# Shaping a nanobody against a C-type lysozyme inhibitor domain

The target is a protein containing a C-type lysozyme inhibitor domain. The site spans several of its strands and the adjoining loops, mixing hydrophobic side chains with charged ones.

Target sequence: MNRYKYAAALLGLAMLAGCAGKDYAESQQWNRWVCDSQAEVFWRYADPAHEKVDVRMGGSDVVHRLSLEPSGSGELYSDGTLSFHAKGEEGLVYRTANDDLLGRGCKAP

The binder is a nanobody of 126 residues, numbered sequentially along the chain rather than by an antibody scheme.

Starting design: QVQLVESGGGLVQAGGSLRLSCAASGNISRLYEIGWYRQTPGSQRELVATIGNSNGNYAGNTNYVDSVKGRFTISGDNAKNTVYLQMSSLKPEDTAVYYCNLIQFVPKDFEEHDYWGQGTQVTVSS

Co-folded model of the target and the binder:
């Protein structure tokens, strides 16, 4: 029985398994931002092109996947219910439909 | 333009109560937050409490600095366009000038406009 043939096959399968099926966001660490009101925002990029982000508010387990939208400056991400707007190292979070502010001045502590 | 006028400050004995008012006027966007800050001589202004917008009303999320939790309450009266800070169980260390702040954003532009009142003195005697 050839151990090198089995080792090569296992390495090949492991490499293929390592490359397939994993959601990009699940490999990312959460960024914890704290807003001037003390609200917490957790966010991470959901793709390598930074066209989507995952966002959740502190105290909630609900994760929103937001898509990049046109903006005058910075990056505006939204799903029609939650908006996360980042410019430089600062962010703004609000409910999209009624502009309810959830956090401002949000940044890494 | 937004104008903020504070009132309700004064001298009170320790353990007493005061209610501060912040009357807002002018063109206020729907994306805003109002807060109370305080400052003693030689220190930076410190956050005390905030209240956010909910459906164009002063009824959104509230937040407090730890030193005032359980003693101070922020609330709003949309009909009067006024935000209140109810201060109870006052301590000498609460002595400061209290400022009302409104910050608002233009949607989609990430441009903020920051407004301050002139301040009202609160003095808590021991």

All structures and binding effects here are model predictions, not experimental findings. Each candidate makes one or two substitutions in the reference, the best design so far, and is compared with it.

## The framework edge and the binding loops

Q: The binder's T50, in CDR2, rests against target S37. What does T50K do?

A: It is expected to hurt, and the starting design remains the reference. The model finds no reliable way to place this candidate on the target. A long, positive lysine may fit poorly where a compact threonine sat.

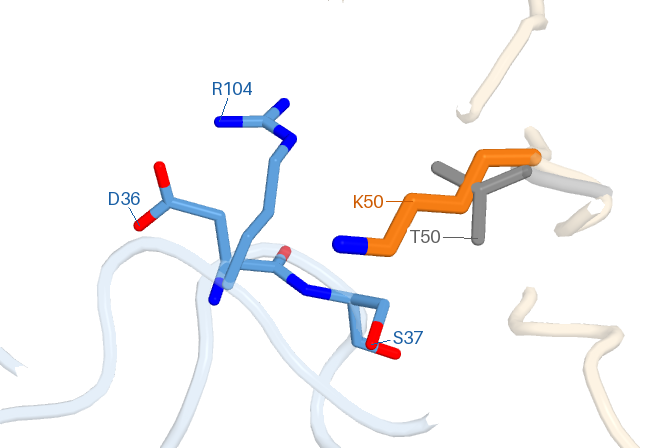
T50K, laid onto the earlier design's pose near target D36, S37 and R104, with the old side chain gray, the new one orange and target residues blue. Each close-up shows one of several predicted models, with close polar atoms joined by dashes; the text goes by what most predictions agree on, which may be fewer bonds.

Q: In CDR3, K108 forms a backbone hydrogen bond with target G72 and leans on target L76. How does K108R fare?

A: Predicted binding is about the same, so lysine stays. Arginine keeps both contacts, adding a salt bridge to target E69 and a hydrogen bond to the backbone of target P70. Exposed polar contacts may gain little because they compete with water.

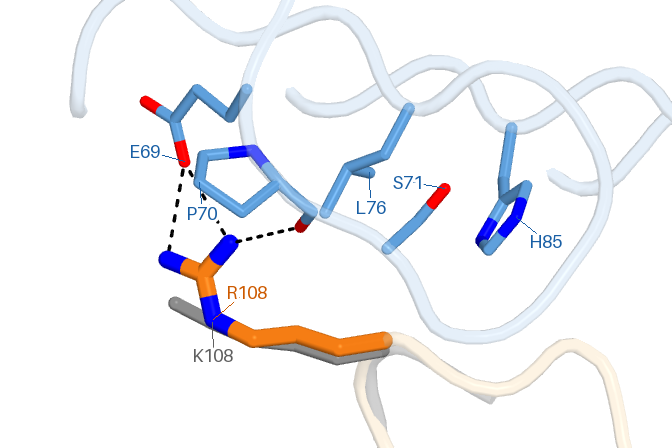
K108R beside target E69, P70, S71, L76 and H85.

Q: R30 in CDR1 grazes target N98 and D99, while N53 in CDR2 hydrogen-bonds to target D100. What follows from R30F/N53V?

A: The candidate is predicted to bind more weakly and is dropped. Its placement is too uncertain to read contacts from. Two hydrophobic side chains may suit this acidic patch poorly, though their effects cannot be separated.

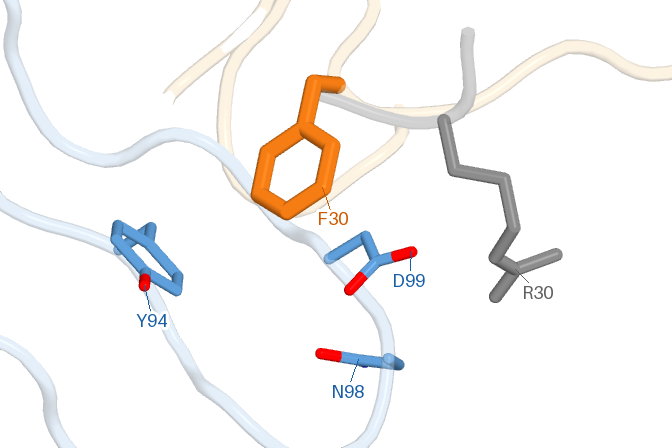
R30F with target Y94, N98 and D99.

Q: What about N53S alone, which shortens the side chain bonded to target D100?

A: This is expected to help greatly, and it becomes the reference. S53 hydrogen-bonds to the backbone of target D99, and its own backbone pairs with that of target L101. Nearby, the binder's R30 settles against target D99 and its N55 bonds to the backbone of target N98, although framework Y37 loses a bond to target R104. The smaller residue probably lets CDR2 lie closer to the target's main chain.

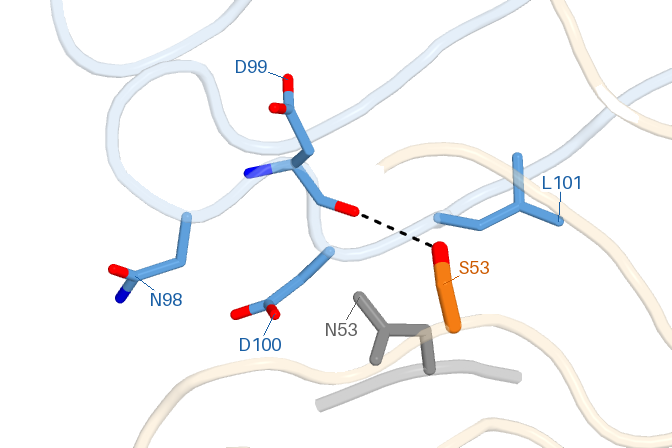
N53S alongside target N98, D99, D100 and L101.

Q: Y58 in CDR2 lies on target R95 and D100. D109 in CDR3 touches target G72 and hydrogen-bonds to target S73, including its backbone. What comes of Y58W/D109H?

A: Weaker binding is predicted, and the reference stands. W58 has no stable contact with the target. H109 still touches target G72 but holds target S73 only through its own backbone. Either loss could be responsible.

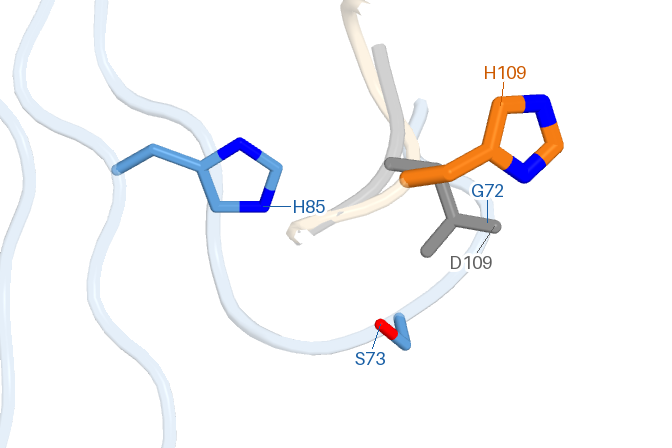
D109H near target G72, S73 and H85.

Q: E33 in CDR1 touches target L101 and forms a salt bridge with target R104. F110 in CDR3 covers target H85, A86, K87, E90, G91 and L92. How does E33Y/F110Y compare?

A: It is expected to hurt badly and is set aside. Y33 hydrogen-bonds to target D36 and R104 but cannot form a salt bridge, and Y110 covers only target H85, K87 and G91. The lost charge pair, the reduced packing or both may explain the decline.

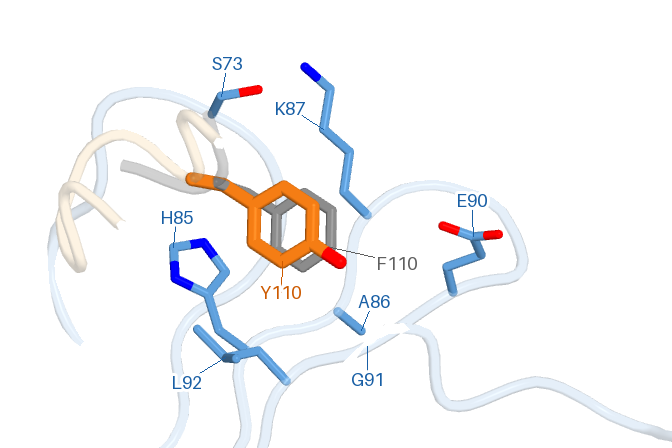
F110Y among target S73, H85, A86, K87, E90, G91 and L92.

## Around the target's L92, L101 and R104

Q: Y32 in CDR1 and G52 in CDR2 each only brush target L101. What is the effect of Y32F/G52A?

A: The candidate is predicted to bind more tightly, and both substitutions carry forward. F32 remains at the margin, while A52 now packs against target L101. The binder's S54 also gains a hydrogen bond to target D100. A methyl group filling space beside the leucine is a plausible cause, but neither substitution is tested alone.

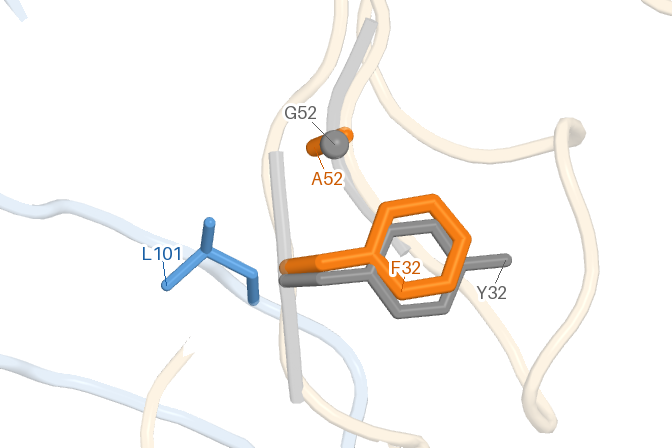
G52A and Y32F next to target L101.

Q: In CDR3, I103 lies against target R104, and F105 against target L92 and R104. What happens with I103V/F105V?

A: The pair is expected to help and enters the reference. V103 still meets target R104, while V105 keeps only target L92. Elsewhere, the binder's L47, T50 and P107 gain packing on target Q38, S37 and Y94, respectively, though its K108 and F110 lose contact with target L76 and L92. Less bulk may let the nanobody seat itself differently.

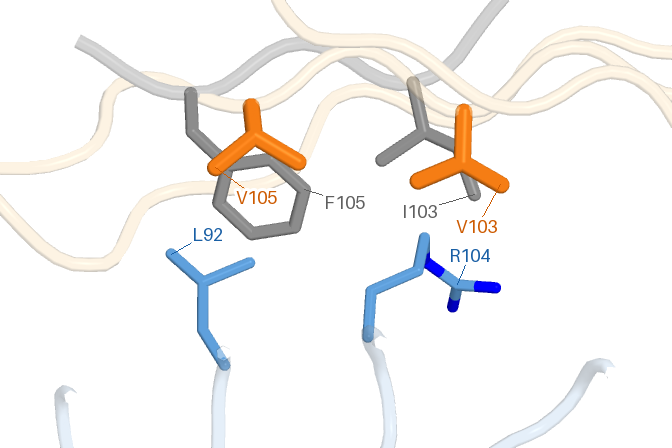
F105V and I103V facing target L92 and R104.

Q: The binder's F32 makes only glancing contact with target L101. Where does F32L lead?

A: Much weaker binding is predicted, so phenylalanine stays. L32 is just as peripheral, and the binder's N55 loses its backbone bond to target D100. Direct contacts hardly explain so large an effect. An aromatic ring here may support the shape of the binder's own loops.

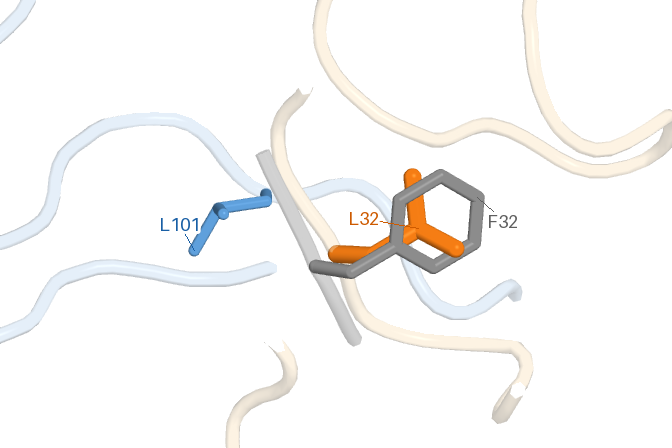
F32L near target L101.

Q: L31 in CDR1 nestles among target Y94, D99 and L101, and A52 in CDR2 also touches that leucine. What does L31K/A52I bring?

A: It is expected to hurt severely and is not kept. K31 gains a salt bridge to target D99 but leaves target L101, while I52 reaches target L101 and L102. Placing a charge in a partly hydrophobic spot could be costly, as could crowding at position 52.

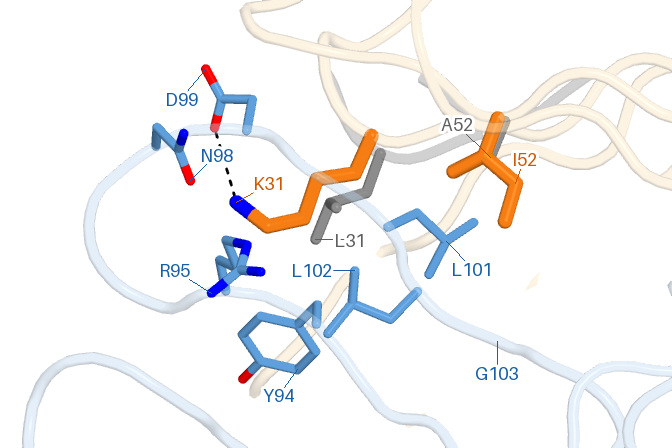
L31K and A52I with target Y94, R95, N98, D99, L101, L102 and G103.

Q: The binder's E33 forms its salt bridge with target R104, and its S53 pairs backbones with target L101. How does E33D/S53A turn out?

A: This candidate is predicted to bind more weakly, leaving the reference in place. Both interactions survive and D33 also touches target L101, while the binder's T50 leaves target S37. The contacts give no clear explanation, though the shorter acid or the missing hydroxyl may matter.

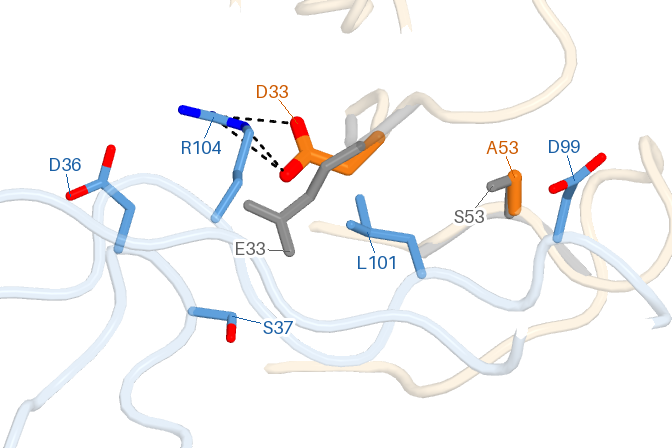
E33D and S53A beside target D36, S37, D99, L101 and R104.

Q: N55 in CDR2 uses its backbone to bond with target N98 and D100, and V105 in CDR3 sits on target L92. What results from N55I/V105Y?

A: The pair is expected to hurt considerably and is discarded. I55 keeps both bonds and packs on target N98. Y105 reaches target R104 as well as L92, but the binder's P107 loses target Y94. Renewed bulk at 105 may shift CDR3, or isoleucine may strain the CDR2 turn.

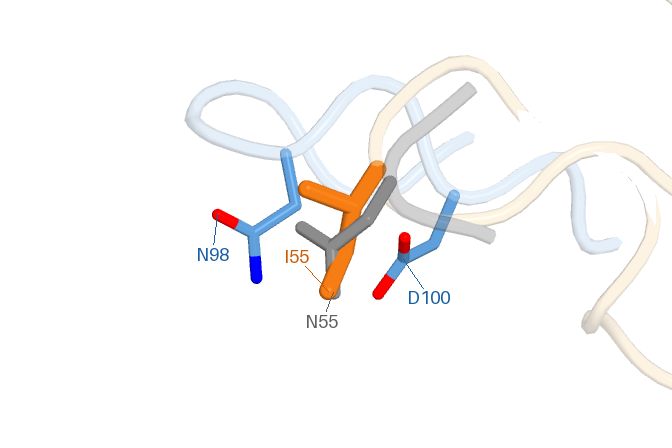
N55I near target N98 and D100.

Q: What does E33R do on its own, replacing the binder's glutamate that pairs with target R104?

A: The prediction is far weaker binding, so glutamate remains. R33 finds a salt bridge with target D36 and touches target L101, but it also brings a positive charge close to target R104. Trading attraction for repulsion probably outweighs the new pairing.

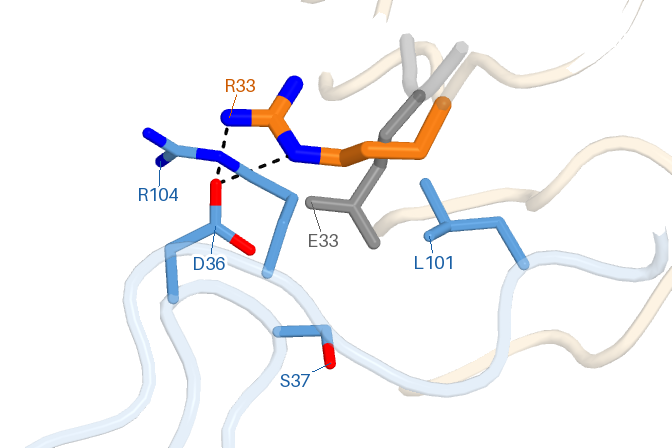
E33R among target D36, S37, L101 and R104.

Q: The binder's R30 now has a salt bridge with target D99, and its S53 bonds to the backbone of target L101. What about R30H/S53T?

A: These substitutions are expected to hurt and are left behind. H30 touches target D99 without a salt bridge. T53 keeps its backbone pairing and adds a bond to the backbone of target D99. A mostly neutral histidine may be a poor partner for the acid, or threonine's methyl group may crowd the loop.

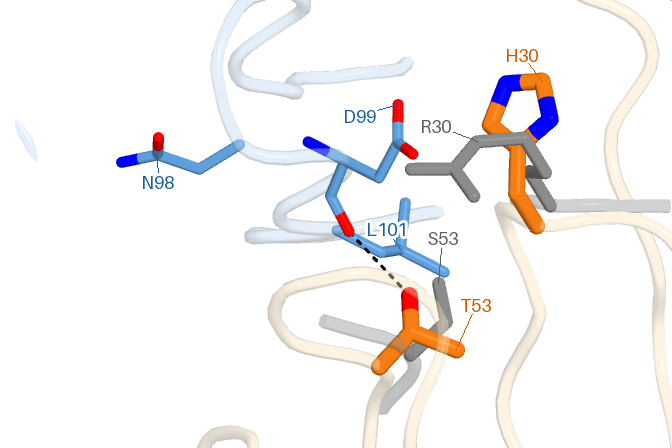
S53T and R30H with target N98, D99 and L101.

## CDR3 and the polar rim

Q: The binder's F110 spreads over target H85, A86, K87, E90 and G91. How does F110V compare?

A: No real change in binding is predicted, and the reference keeps phenylalanine. V110 touches only target H85 and K87, while the binder's R30 gains a bond to the backbone of target N98. The ring's broad coverage apparently contributes less than its size suggests.

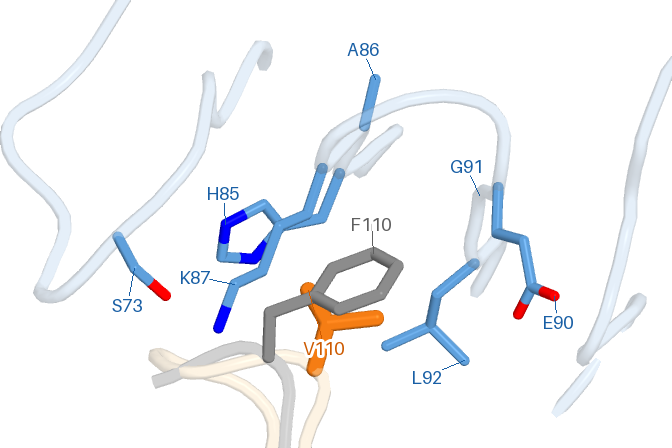
F110V near target S73, H85, A86, K87, E90, G91 and L92.

Q: With the binder's V103 against target R104 and its F110 on that same patch around target H85, what does V103I/F110L do?

A: It is predicted to bind more weakly and is not adopted. I103 still meets target R104, and L110 touches target H85, A86, K87 and L92. Since valine is tolerated at 110, the extra bulk at 103 is a suspect, although leucine's shape could also be responsible.

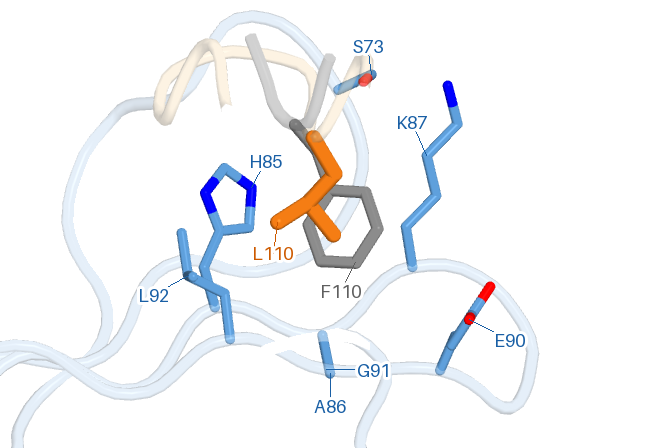
F110L near target S73, H85, A86, K87, E90, G91 and L92.

Q: The binder's E33 and V103 both contact target R104, the former through a salt bridge. What follows from E33Q/V103Q?

A: This is expected to hurt, so both residues stay as they are. Q33 only skims target D36, S37 and L101, while Q103 bonds to target D36 and lies against target R104. The binder's D114 picks up a salt bridge to that arginine, but it may not make up for the one lost at 33.

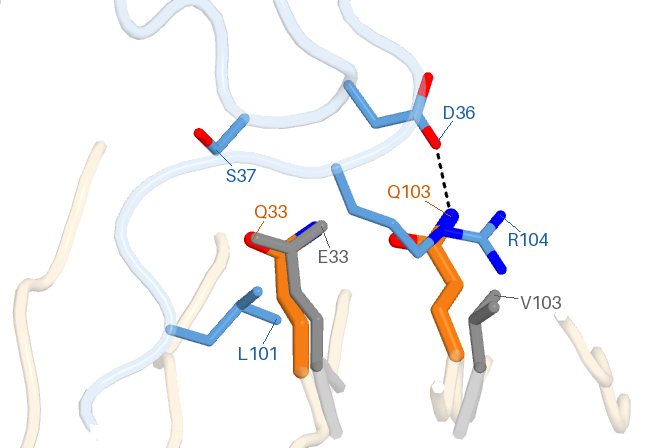
E33Q and V103Q around target D36, S37, L101 and R104.

Q: S54 in CDR2 hydrogen-bonds to target D100, and D114 in CDR3 has no lasting contact with the target. What comes of S54R/D114T?

A: Predicted binding is essentially unchanged, and the reference is retained. R54 packs against target D100 and forms a salt bridge, while T114 makes no stable contact. The new charge pair may be worth about as much as the hydrogen bond it replaces.

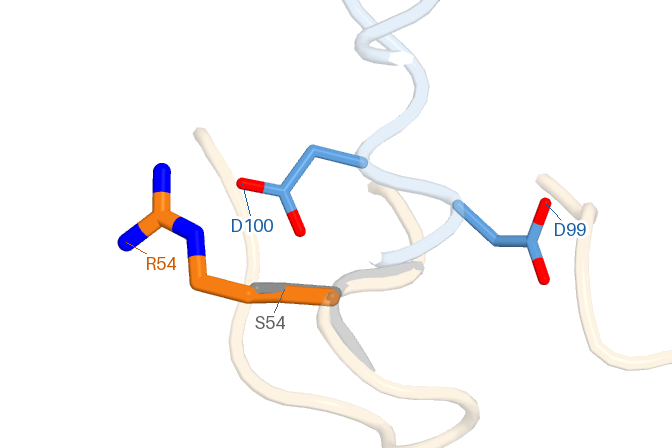
S54R beside target D99 and D100.

## What the predictions favor

The best design overall carries Y32F/G52A/N53S/I103V/F105V. It is predicted to bind much more tightly than the starting design, and its interface is modelled with confidence.

Final design: QVQLVESGGGLVQAGGSLRLSCAASGNISRLFEIGWYRQTPGSQRELVATIASSNGNYAGNTNYVDSVKGRFTISGDNAKNTVYLQMSSLKPEDTAVYYCNLVQVVPKDFEEHDYWGQGTQVTVSS

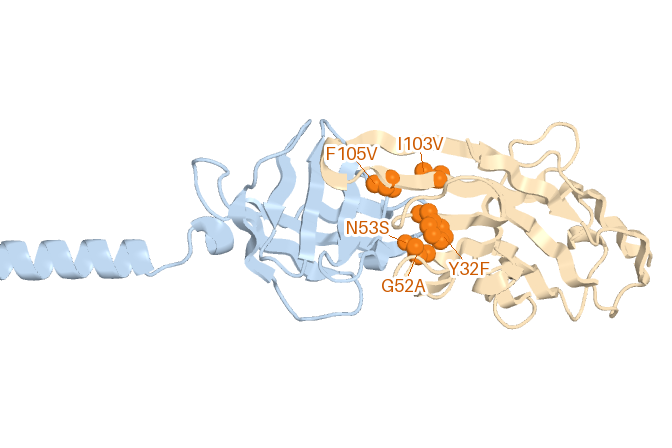
The whole final complex, with the target pale blue, the binder pale orange and side chains that differ from the start as orange spheres.

The predictions favor a close fit along the target's N98 to L101 stretch. On the binder, that means serine at 53, the clearest single gain, with backbone hydrogen bonds from 53 and 55. Leucine at 31 and a small alanine at 52 meet target L101, and position 32 appears to need an aromatic ring despite its slight contact.

Charges are best matched to their partners: the binder's R30 with target D99, and its E33 with target R104. In CDR3, compact valines at 103 and 105 are favored as a pair against target R104 and L92, while 110 accepts phenylalanine or valine.

The substitutions to avoid most clearly are arginine at binder position 33, leucine at 32 and lysine at 50. Larger residues at 52, 103 and 105 are also suspect, though tested only in combinations. Added salt bridges at the rim, from binder positions 54 and 108, come with no predicted gain.